Target, an ASCH domain-containing protein: MYGLFMIEPYGSLILDGFKSYDARSYSTNIRGKIAIIDSKTHLIKGYVTLTDVKEISFKEYVVWHNDAYKDFEIVNNQPSKKYYAWILEKPIKENKKIKVQRLSRNPWINLEGLNGNFEKK

Starting antibody Fv, with VH and VL each numbered sequentially: VH: QVQLVQSGAEMKKPGSSVKVSCKASGGTYDNYVIDWVRQAPGQGLEWMGGINFLYGSTKYAEKFQGRLTITADRATNTAYMELSSLRFEDTAIYYCARGGDRSVGGVPFAYWGQGTLVTVSS VL: DIVMTQSPLSLPVTPGEPASISCRSNQSLIRPGGIPRFNWYLQRPGQSPQVLIYFIKYRFPGVPDRFSGSGSGTDFTLKISRVEAEDVGVYYCMQSLQGPYTFGPGTKVDIK

Predicted complex (target, then binder):
């Protein structure tokens, strides 16, 4: 199982069901159940199912990524040639304190490579 | 830990201009918005406009277009608003406000200055 | 412009009792897959406003857990489970979906 590091409040918004897409400037081939990990605390917040990745326009990216003030940056500057919507379904919250060691700036971590089976509860 | 400190109160005549400063400190992210919000005596809150502090891009409420100029000086971490052609109804407390920092970076008006009273009278 | 309304406009309270404030927008503040652009602010007497609740339900750091938010795309509620003396002031809802960003008229909470 892979984990994805996210800053708050975006991880909470996904796990509470408000945000069913995550808009990014890059694609991924990862599919299935993934962990959502708080970038600050490194605690697993919960799990979602990454079902699809769809290429989207810059205009769609701005709408999906939209923070009304922070879209100054996005609207006035297009730093990437391609944008993607990551489709997230079936959010499940994690109630246990499970901390992950972050070894790189990569937003992805392979949880199976950390002391065998990471899903022990 | 984010702090916003504004310039002092101003007494102005109708038709003049006022410039209010807002010095930001204590944040860790450079990409944030400073907004200006005013409150007339006994009234609610009115958004006037904002500036992205990193890129300098601005947005203005249509009501203030042509009279309001918002600028930023990154060297001093200070935003400014200048309101021209002042009227009696421009008497208000003028607040600057900043978006959140780090884990709350998407939260609007997360930190507020102390306010600057601008009184327009003859 | 997105119009925000609040009910009640004045709310006398007894310390220790619950309180509830309603806010309504004339347009949905939730876009599909988007961030809900609805927030609550408190202005205590003689003070600057402060953020309480962002994105409908999330408490800003340092806000006591007696404050809770809920809502849909157009109807929103702030609840105080047990009112304390320091909770007096004017509560504003606010939308940040589209400019001009607009506040509700405020709900003045005061001790009976």
């Amino acid at each position: 199982m892979y984990g994805l590091f996210m800053i708050e409040p975006y991880g909470s918004l996904i796990l509470d069901g408000f945000k069913s897409y995550d808009a990014r400037s890059y694609s991924t081939n990862i599919r299935g159940k993934i962990a959502i990990i708080d970038s600050k605390t490194h605690l697993i917040k919960g799990y979602v199912t990454l079902t699809d990745v769809k290429e989207i326009s810059f205009k769609e990216y701005v709408v999906w990524h939209n923070d009304a003030y922070k879209d100054f940056e996005i609207v006035n500057n297009q730093p990437s040639k391609k944008y993607y919507a990551w489709i997230l379904e079936k959010p499940i919250k994690e109630n246990k304190k499970i901390k992950v060691q972050r070894l790189s700036r990569n937003p992805w971590i392979n949880l199976e490579g950390l002391n065998g089976n990471f899903e022990k509860k | 830990q984010v702090q916003l400190v504004q310039s002092g109160a101003e007494m102005k005549k109708p038709g003049s201009s006022v410039k209010v400063s807002c010095k930001a400190s204590g944040g860790t992210y450079d990409n944030y918005v400073i907004d200006w919000v005013r409150q007339a005596p006994g009234q609610g809150l009115e958004w006037m406009g904002g500036i992205n502090f990193l890129y300098g891009s601005t947005k203005y409420a249509e009501k203030f277009q042509g009279r309001l100029t918002i600028t930023a000086d990154r060297a001093t971490n200070t935003a400014y608003m200048e309101l021209s052609s002042l009227r009696f109804e421009d008497t208000a407390i003028y607040y600057c406000a900043r978006g959140g920092d780090r884990s709350v970076g998407g939260v609007p008006f997360a930190y507020w200055g102390q306010g600057t009273l601008v009184t327009v009278s003859s | 412009d997105i119009v925000m309304t609040q009910s009640p406009l004045s709310l006398p309270v007894t310390p220790g009792e619950p309180a509830s404030i309603s806010c309504r927008s004339n347009q949905s503040l939730i876009r599909p897959g988007g961030i809900p652009r609805f927030n609550w602010y408190l202005q205590r007497p003689g003070q600057s406003p402060q953020v309480l609740i962002y994105f409908i339900k999330y408490r800003f750091p340092g806000v006591p857990d007696r404050f809770s938010g809920s809502g849909s795309g157009t109807d929103f509620t702030l609840k105080i489970s047990r009112v304390e003396a320091e909770d007096v002031g004017v509560y504003y809802c606010m939308q940040s979906l589209q400019g001009p960003y607009t506040f509700g008229p405020g709900t003045k909470v005061d001790i009976k």

All structures and effects on binding described here are computed predictions, not measurements.

## Candidate 1: VH S103Y + VL P36N

These substitutions sit in CDR-H3 and CDR-L1. The starting Fv, the first baseline, has no reliable placement on the target, so neither old residue has known contacts. The pair is predicted to diminish binding and is dropped. Placement stays uncertain, leaving the result unexplained.

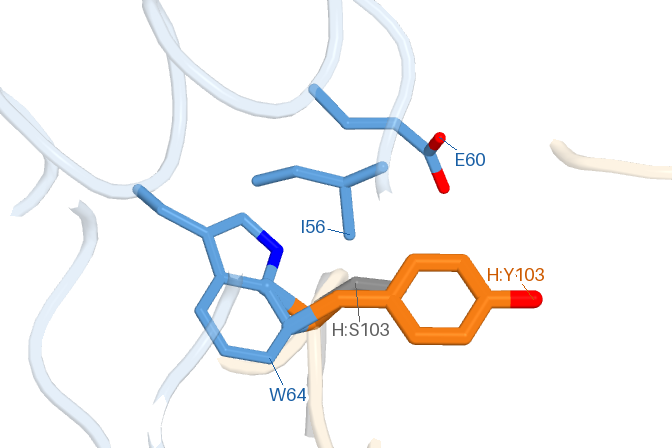
VH S103Y near target Ile56, Glu60 and Trp64 (blue), with the old side chain gray, the new one orange and the old binder overlaid on the new pose. Here and below, any dashes link polar atoms that lie close in one sampled model; the text follows the consensus of the predictions, so the two can differ.

## Candidate 2: VL Y58W + VL Y101D

A CDR-L2 tyrosine gets a larger ring and a CDR-L3 tyrosine becomes acidic; neither has assignable contacts beforehand. This is predicted to be damaging and is not kept. No dependable pose emerges to show why.

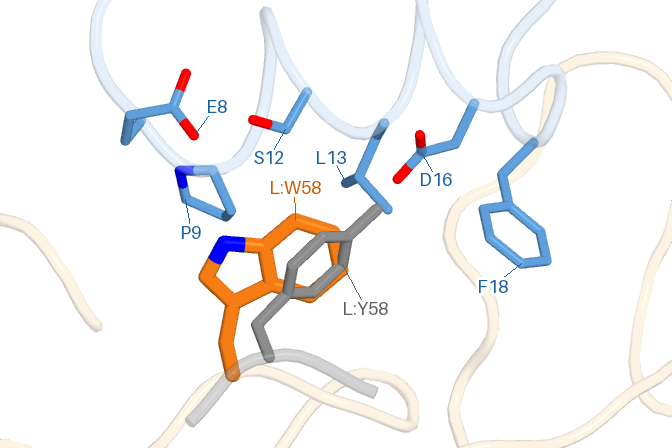
VL Y58W with target Ser12, Leu13, Asp16 and Phe18.

## Candidate 3: VL Y101L

VL Tyr101, still without defined partners, becomes leucine. The substitution is predicted to be tolerated but brings no gain, so the baseline stands. With the pose unresolved, this says little about what the position needs.

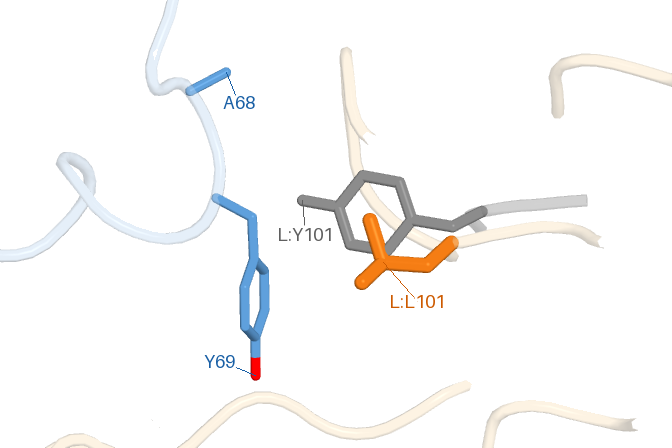
VL Y101L with target Ala68 and Tyr69.

## Candidate 4: VH G106F

A CDR-H3 glycine with no established contacts gains an aromatic ring. This is predicted to boost binding and becomes the baseline. The Fv now has a credible pose, in which VH Phe106 grazes target Asn66. So light a contact hardly explains the gain; replacing a flexible glycine may also steady the loop.

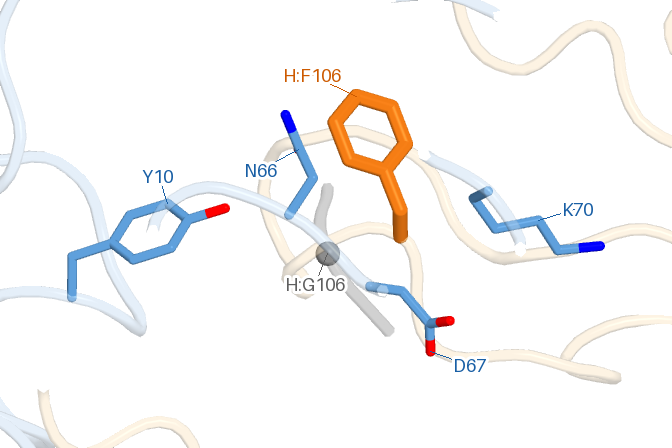
VH G106F with target Tyr10, Asn66, Asp67 and Lys70.

## Candidate 5: VL R31E

The charge is reversed at VL Arg31, which brushes target Val63 from CDR-L1. Predicted binding is essentially unchanged, and the baseline keeps arginine. The glutamate forms a salt bridge with target Lys70, and VH Lys59 hydrogen-bonds to the backbone of target Asp71. Contacts lost elsewhere with target Phe72 and Phe18 may cancel these gains.

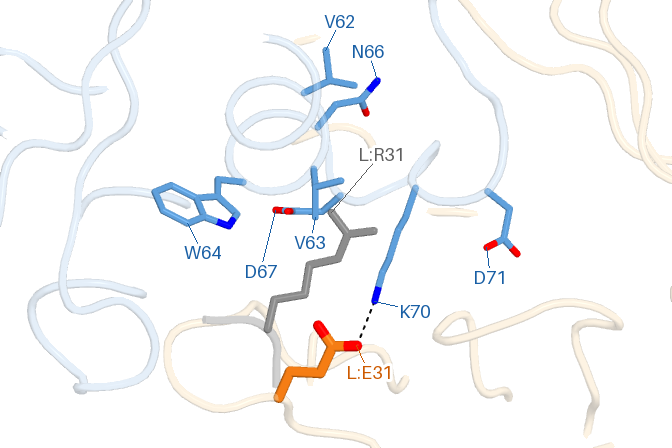
VL R31E with target Val63, Asp67, Lys70 and Asp71.

## Candidate 6: VH N52L

In CDR-H2, VH Asn52 rests against target Phe72. Replacing it with leucine is predicted to be highly advantageous and is carried forward. The leucine meets both Tyr69 and Phe72 of the target, whose rings probably favor a hydrocarbon over a polar amide. The pose also shifts: contacts form with target Ile74, Tyr10 and Lys19, while VL gives up some with target Pro9 and Leu13.

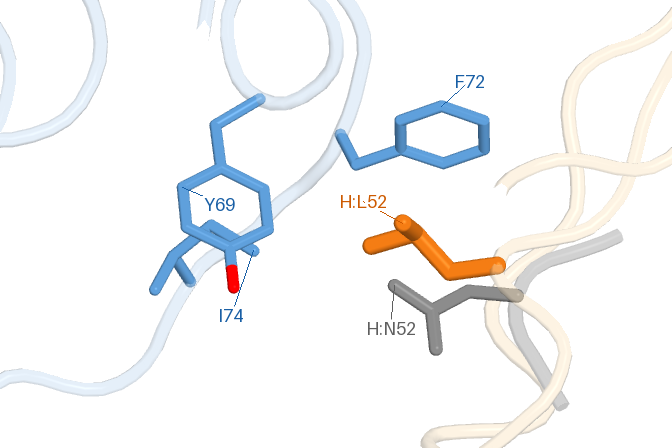
VH N52L with target Tyr69, Phe72 and Ile74, the old binder overlaid on the new pose.

## Candidate 7: VL R37Q

VL Arg37 in CDR-L1 forms a salt bridge with target Asp67 and lies against the similarly charged target Lys70. Glutamine is predicted to diminish binding, so arginine stays. The amide hydrogen-bonds to target Asp67, while VH Arg102 leaves target Tyr10 and VL Tyr101 loses its hydrogen bond to target Lys70. The salt bridge seems worth more than relief from the nearby repulsion.

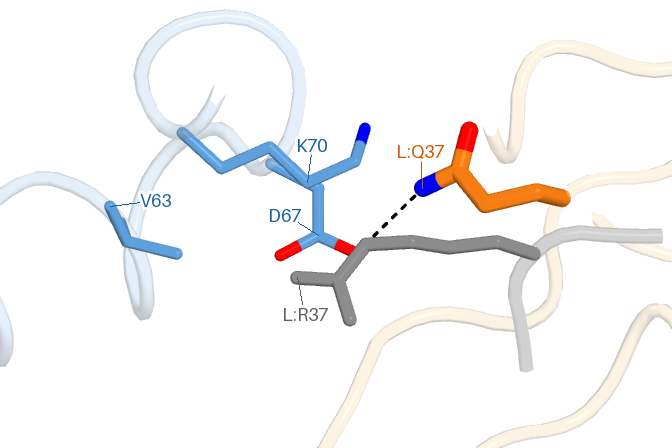
VL R37Q with target Val63, Asp67 and Lys70.

## Candidate 8: VH G99Q + VL I30L

Neither VH Gly99 in CDR-H3 nor VL Ile30 in CDR-L1 touches the target consistently. Together, the substitutions are predicted to be advantageous, and both enter the baseline. The glutamine skims target Asn66 and Ala68, the leucine reaches target Phe18, and VL Phe55 meets target Leu13, though contacts with target Lys19 and Lys70 are lost. Better coverage of the hydrophobic patch may explain the gain, but neither substitution is tested alone.

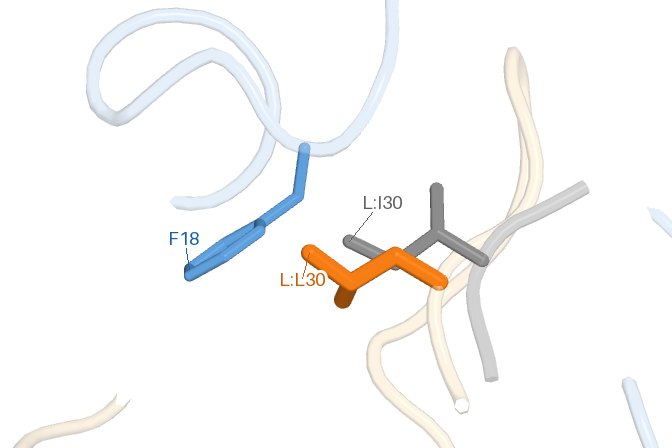
VL I30L with target Phe18.

## Candidate 9: VH V33P

Proline replaces the CDR-H1 valine that leans on target Phe72. The change is predicted to be damaging and is discarded. Proline touches the same ring, so the contacts offer no explanation; its constrained backbone may suit the loop poorly.

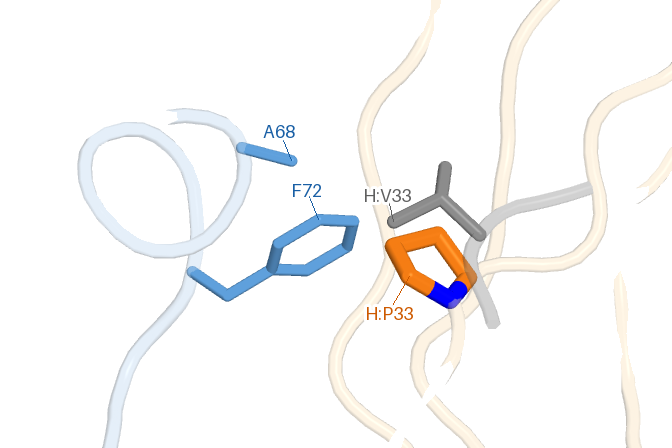
VH V33P with target Ala68 and Phe72.

## Candidate 10: VL F55D

VL Phe55 in CDR-L2, which lies against target Leu13, becomes aspartate. This is predicted to diminish binding sharply, and the baseline holds. The Fv can no longer be placed reliably, plausibly because a charge is costly to bury against a hydrophobic surface.

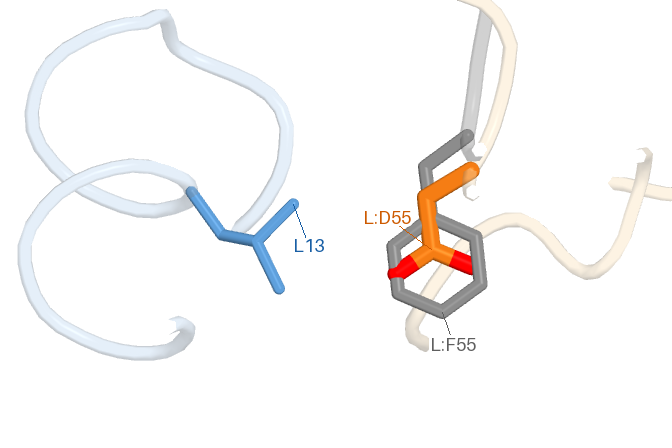
VL F55D with target Leu13.

## Candidate 11: VL Y58F + VL L97V

VL Tyr58 contacts target Ser12, Leu13 and Phe18, and hydrogen-bonds to the target's Asp16 and Ser12 backbone. VL Leu97 in CDR-L3 only grazes target Lys70. The pair is predicted to be damaging and is set aside. The valine keeps that faint contact, while the phenylalanine sits against target Pro9 and Ser12 without either hydrogen bond. Its CDR-L2 neighbors also lose contacts with target Asp16 and Phe18. The missing hydroxyl is a likely cause, though it is not isolated.

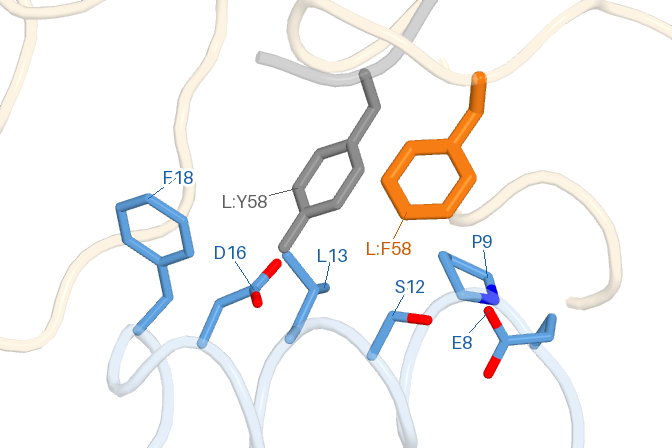
VL Y58F with target Pro9, Ser12, Leu13, Asp16 and Phe18.

## Candidate 12: VH G105F + VL G33I

VH Gly105 in CDR-H3 brushes target Pro9, and VL Gly33 in CDR-L1 makes a backbone hydrogen bond to target Lys19. Enlarging both is predicted to diminish binding, so the glycines remain. The phenylalanine contacts target Pro9 and Asn66, but the isoleucine loses the hydrogen bond and merely skims target Phe18 and Ser20. CDR-H1 gains contacts while others with target Tyr10, Leu13 and Asp67 disappear, suggesting that the added bulk displaces useful interactions.

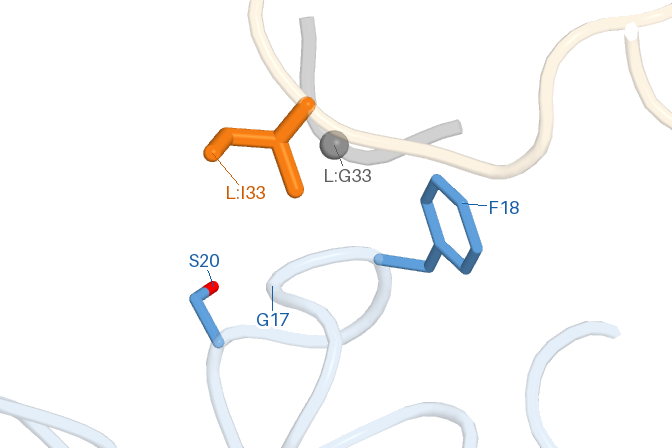
VL G33I with target Gly17, Phe18 and Ser20, the old binder overlaid on the new pose.

## Candidate 13: VH R102G

This removes the CDR-H3 side chain that lies on target Tyr10. It is predicted to be severely damaging and is not adopted. Glycine makes no lasting contact, and although CDR-H1 gains ground at target Ala68 and Tyr69, CDR-L2 loses interactions with target Ser12, Asp16 and Phe18. The arginine may help orient the whole Fv.

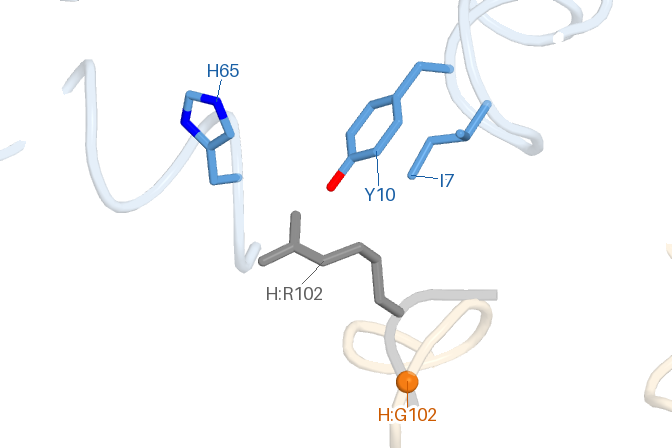
VH R102G with target Ile7, Tyr10 and His65.

## Candidate 14: VH K59N

VH Lys59 in CDR-H2 touches target Phe72 and forms a salt bridge with target Asp71. Asparagine is predicted to be tolerated, with no clear change, and lysine stays in the baseline. Only the contact with target Phe72 survives, so this salt bridge appears dispensable.

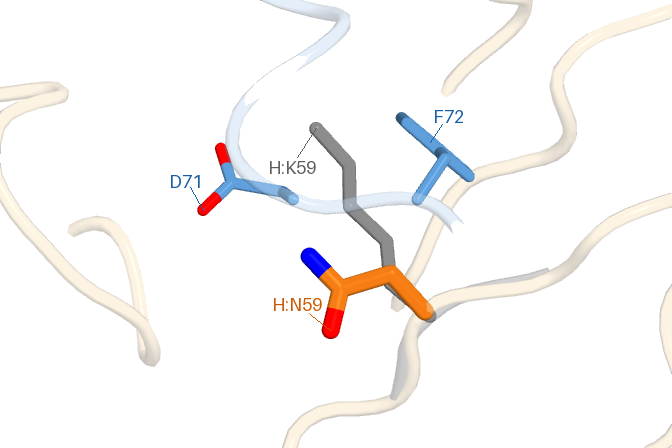
VH K59N with target Asp71 and Phe72.

## Candidate 15: VH Q99D + VL Y101F

VH Gln99 lightly touches target Asn66 and Ala68, while VL Tyr101 contacts and hydrogen-bonds to target Asp71. The combination is predicted to diminish binding greatly and is dropped. The aspartate just reaches target Ala68, the phenylalanine has no stable partner, and VH loses contacts with target Tyr10, Asp71 and Phe72. The missing hydroxyl, a new negative charge near an acidic target stretch, or both could be responsible.

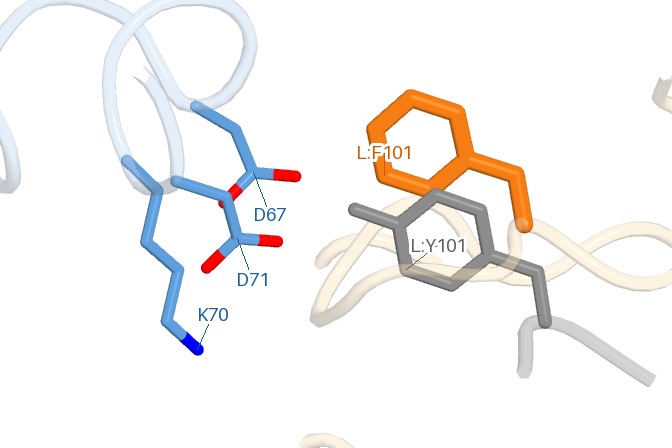
VL Y101F with target Asp67, Lys70 and Asp71.

## Candidate 16: VL R37I

Isoleucine replaces the arginine paired with target Asp67, beside target Lys70. It is predicted to be damaging, leaving the baseline as it is. It still touches target Asp67 but cannot form a salt bridge, and contacts elsewhere with target Tyr10, Asp16 and Asp71 lapse. Taken with the glutamine result, this suggests that positive charge matters here.

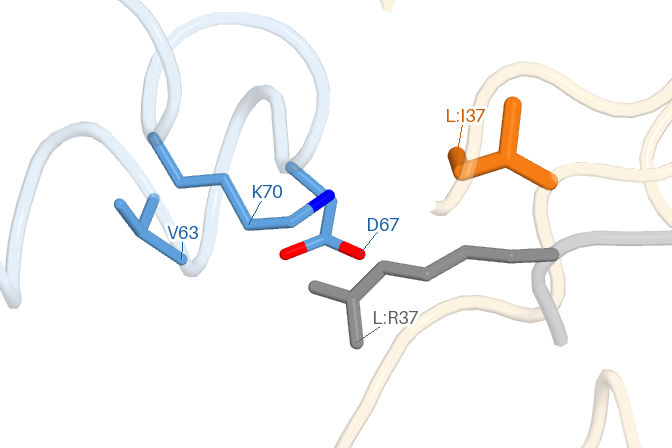
VL R37I with target Val63, Asp67 and Lys70.

## Candidate 17: VH Q99T + VL P36V

VH Gln99 grazes target Asn66 and Ala68, and VL Pro36 nestles against target Leu13 and Phe18. These substitutions are predicted to be strongly damaging, and neither is kept. The threonine skims target Asn66 and Tyr69, the valine retains only faint contact with target Phe18, and interactions elsewhere with target Tyr10, Asp67 and Asp71 are lost. Proline may shape CDR-L1 for the hydrophobic patch, but the two effects cannot be separated.

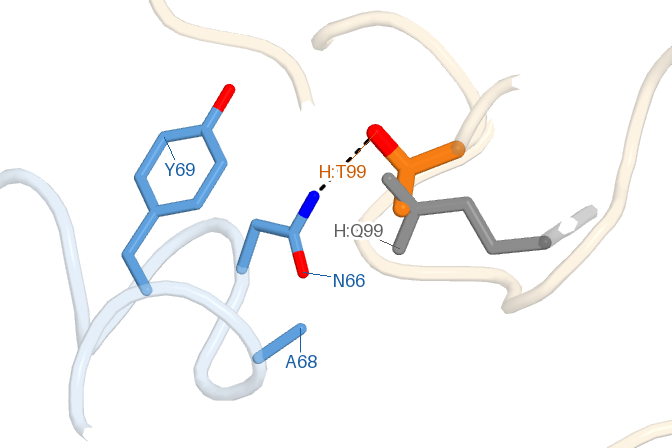
VH Q99T with target Asn66, Ala68 and Tyr69.

## What the predictions favor

The best design is candidate 8, which carries VH N52L + VH G99Q + VH G106F + VL I30L. It has a confidently modelled interface and is predicted to bind far better than the starting Fv.

Final sequence: VH: QVQLVQSGAEMKKPGSSVKVSCKASGGTYDNYVIDWVRQAPGQGLEWMGGILFLYGSTKYAEKFQGRLTITADRATNTAYMELSSLRFEDTAIYYCARQGDRSVGFVPFAYWGQGTLVTVSS VL: DIVMTQSPLSLPVTPGEPASISCRSNQSLLRPGGIPRFNWYLQRPGQSPQVLIYFIKYRFPGVPDRFSGSGSGTDFTLKISRVEAEDVGVYYCMQSLQGPYTFGPGTKVDIK

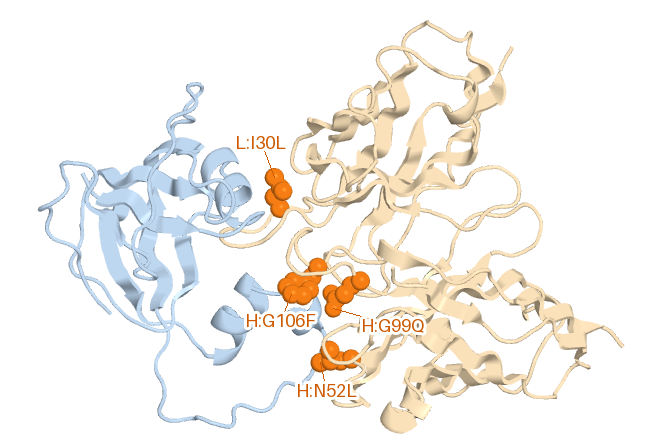
The final complex, with the target pale blue, the binder pale orange and side chains that differ from the start as orange spheres.

The predictions favor nonpolar contact with two target patches. Target Tyr69 and Phe72 suit leucine at VH 52, the largest gain from a single substitution, with VH Val33 alongside. Target Leu13 and Phe18 are covered by VL Leu30, Pro36, Phe55 and Ile56. In CDR-H3, the preference is for the long VH Arg102 against target Tyr10 and the aromatic VH Phe106, which in the final design rests on target His65 and Asn66.

The target's acidic residues are best met by positive charges or hydrogen-bond donors. The clearest case is VL Arg37 at target Asp67. VL Tyr58 at target Asp16 and VL Tyr101 at target Asp71 also look worth keeping, as does VH Gln99, though that evidence comes from paired substitutions. VH 59 can do without its charge.

The predictions disfavor putting a charge against target Leu13, stripping the side chain from VH 102, neutralizing VL 37, placing proline at VH 33, and enlarging VH Gly105 and VL Gly33 together. A new contact is not expected to help if it costs established ones.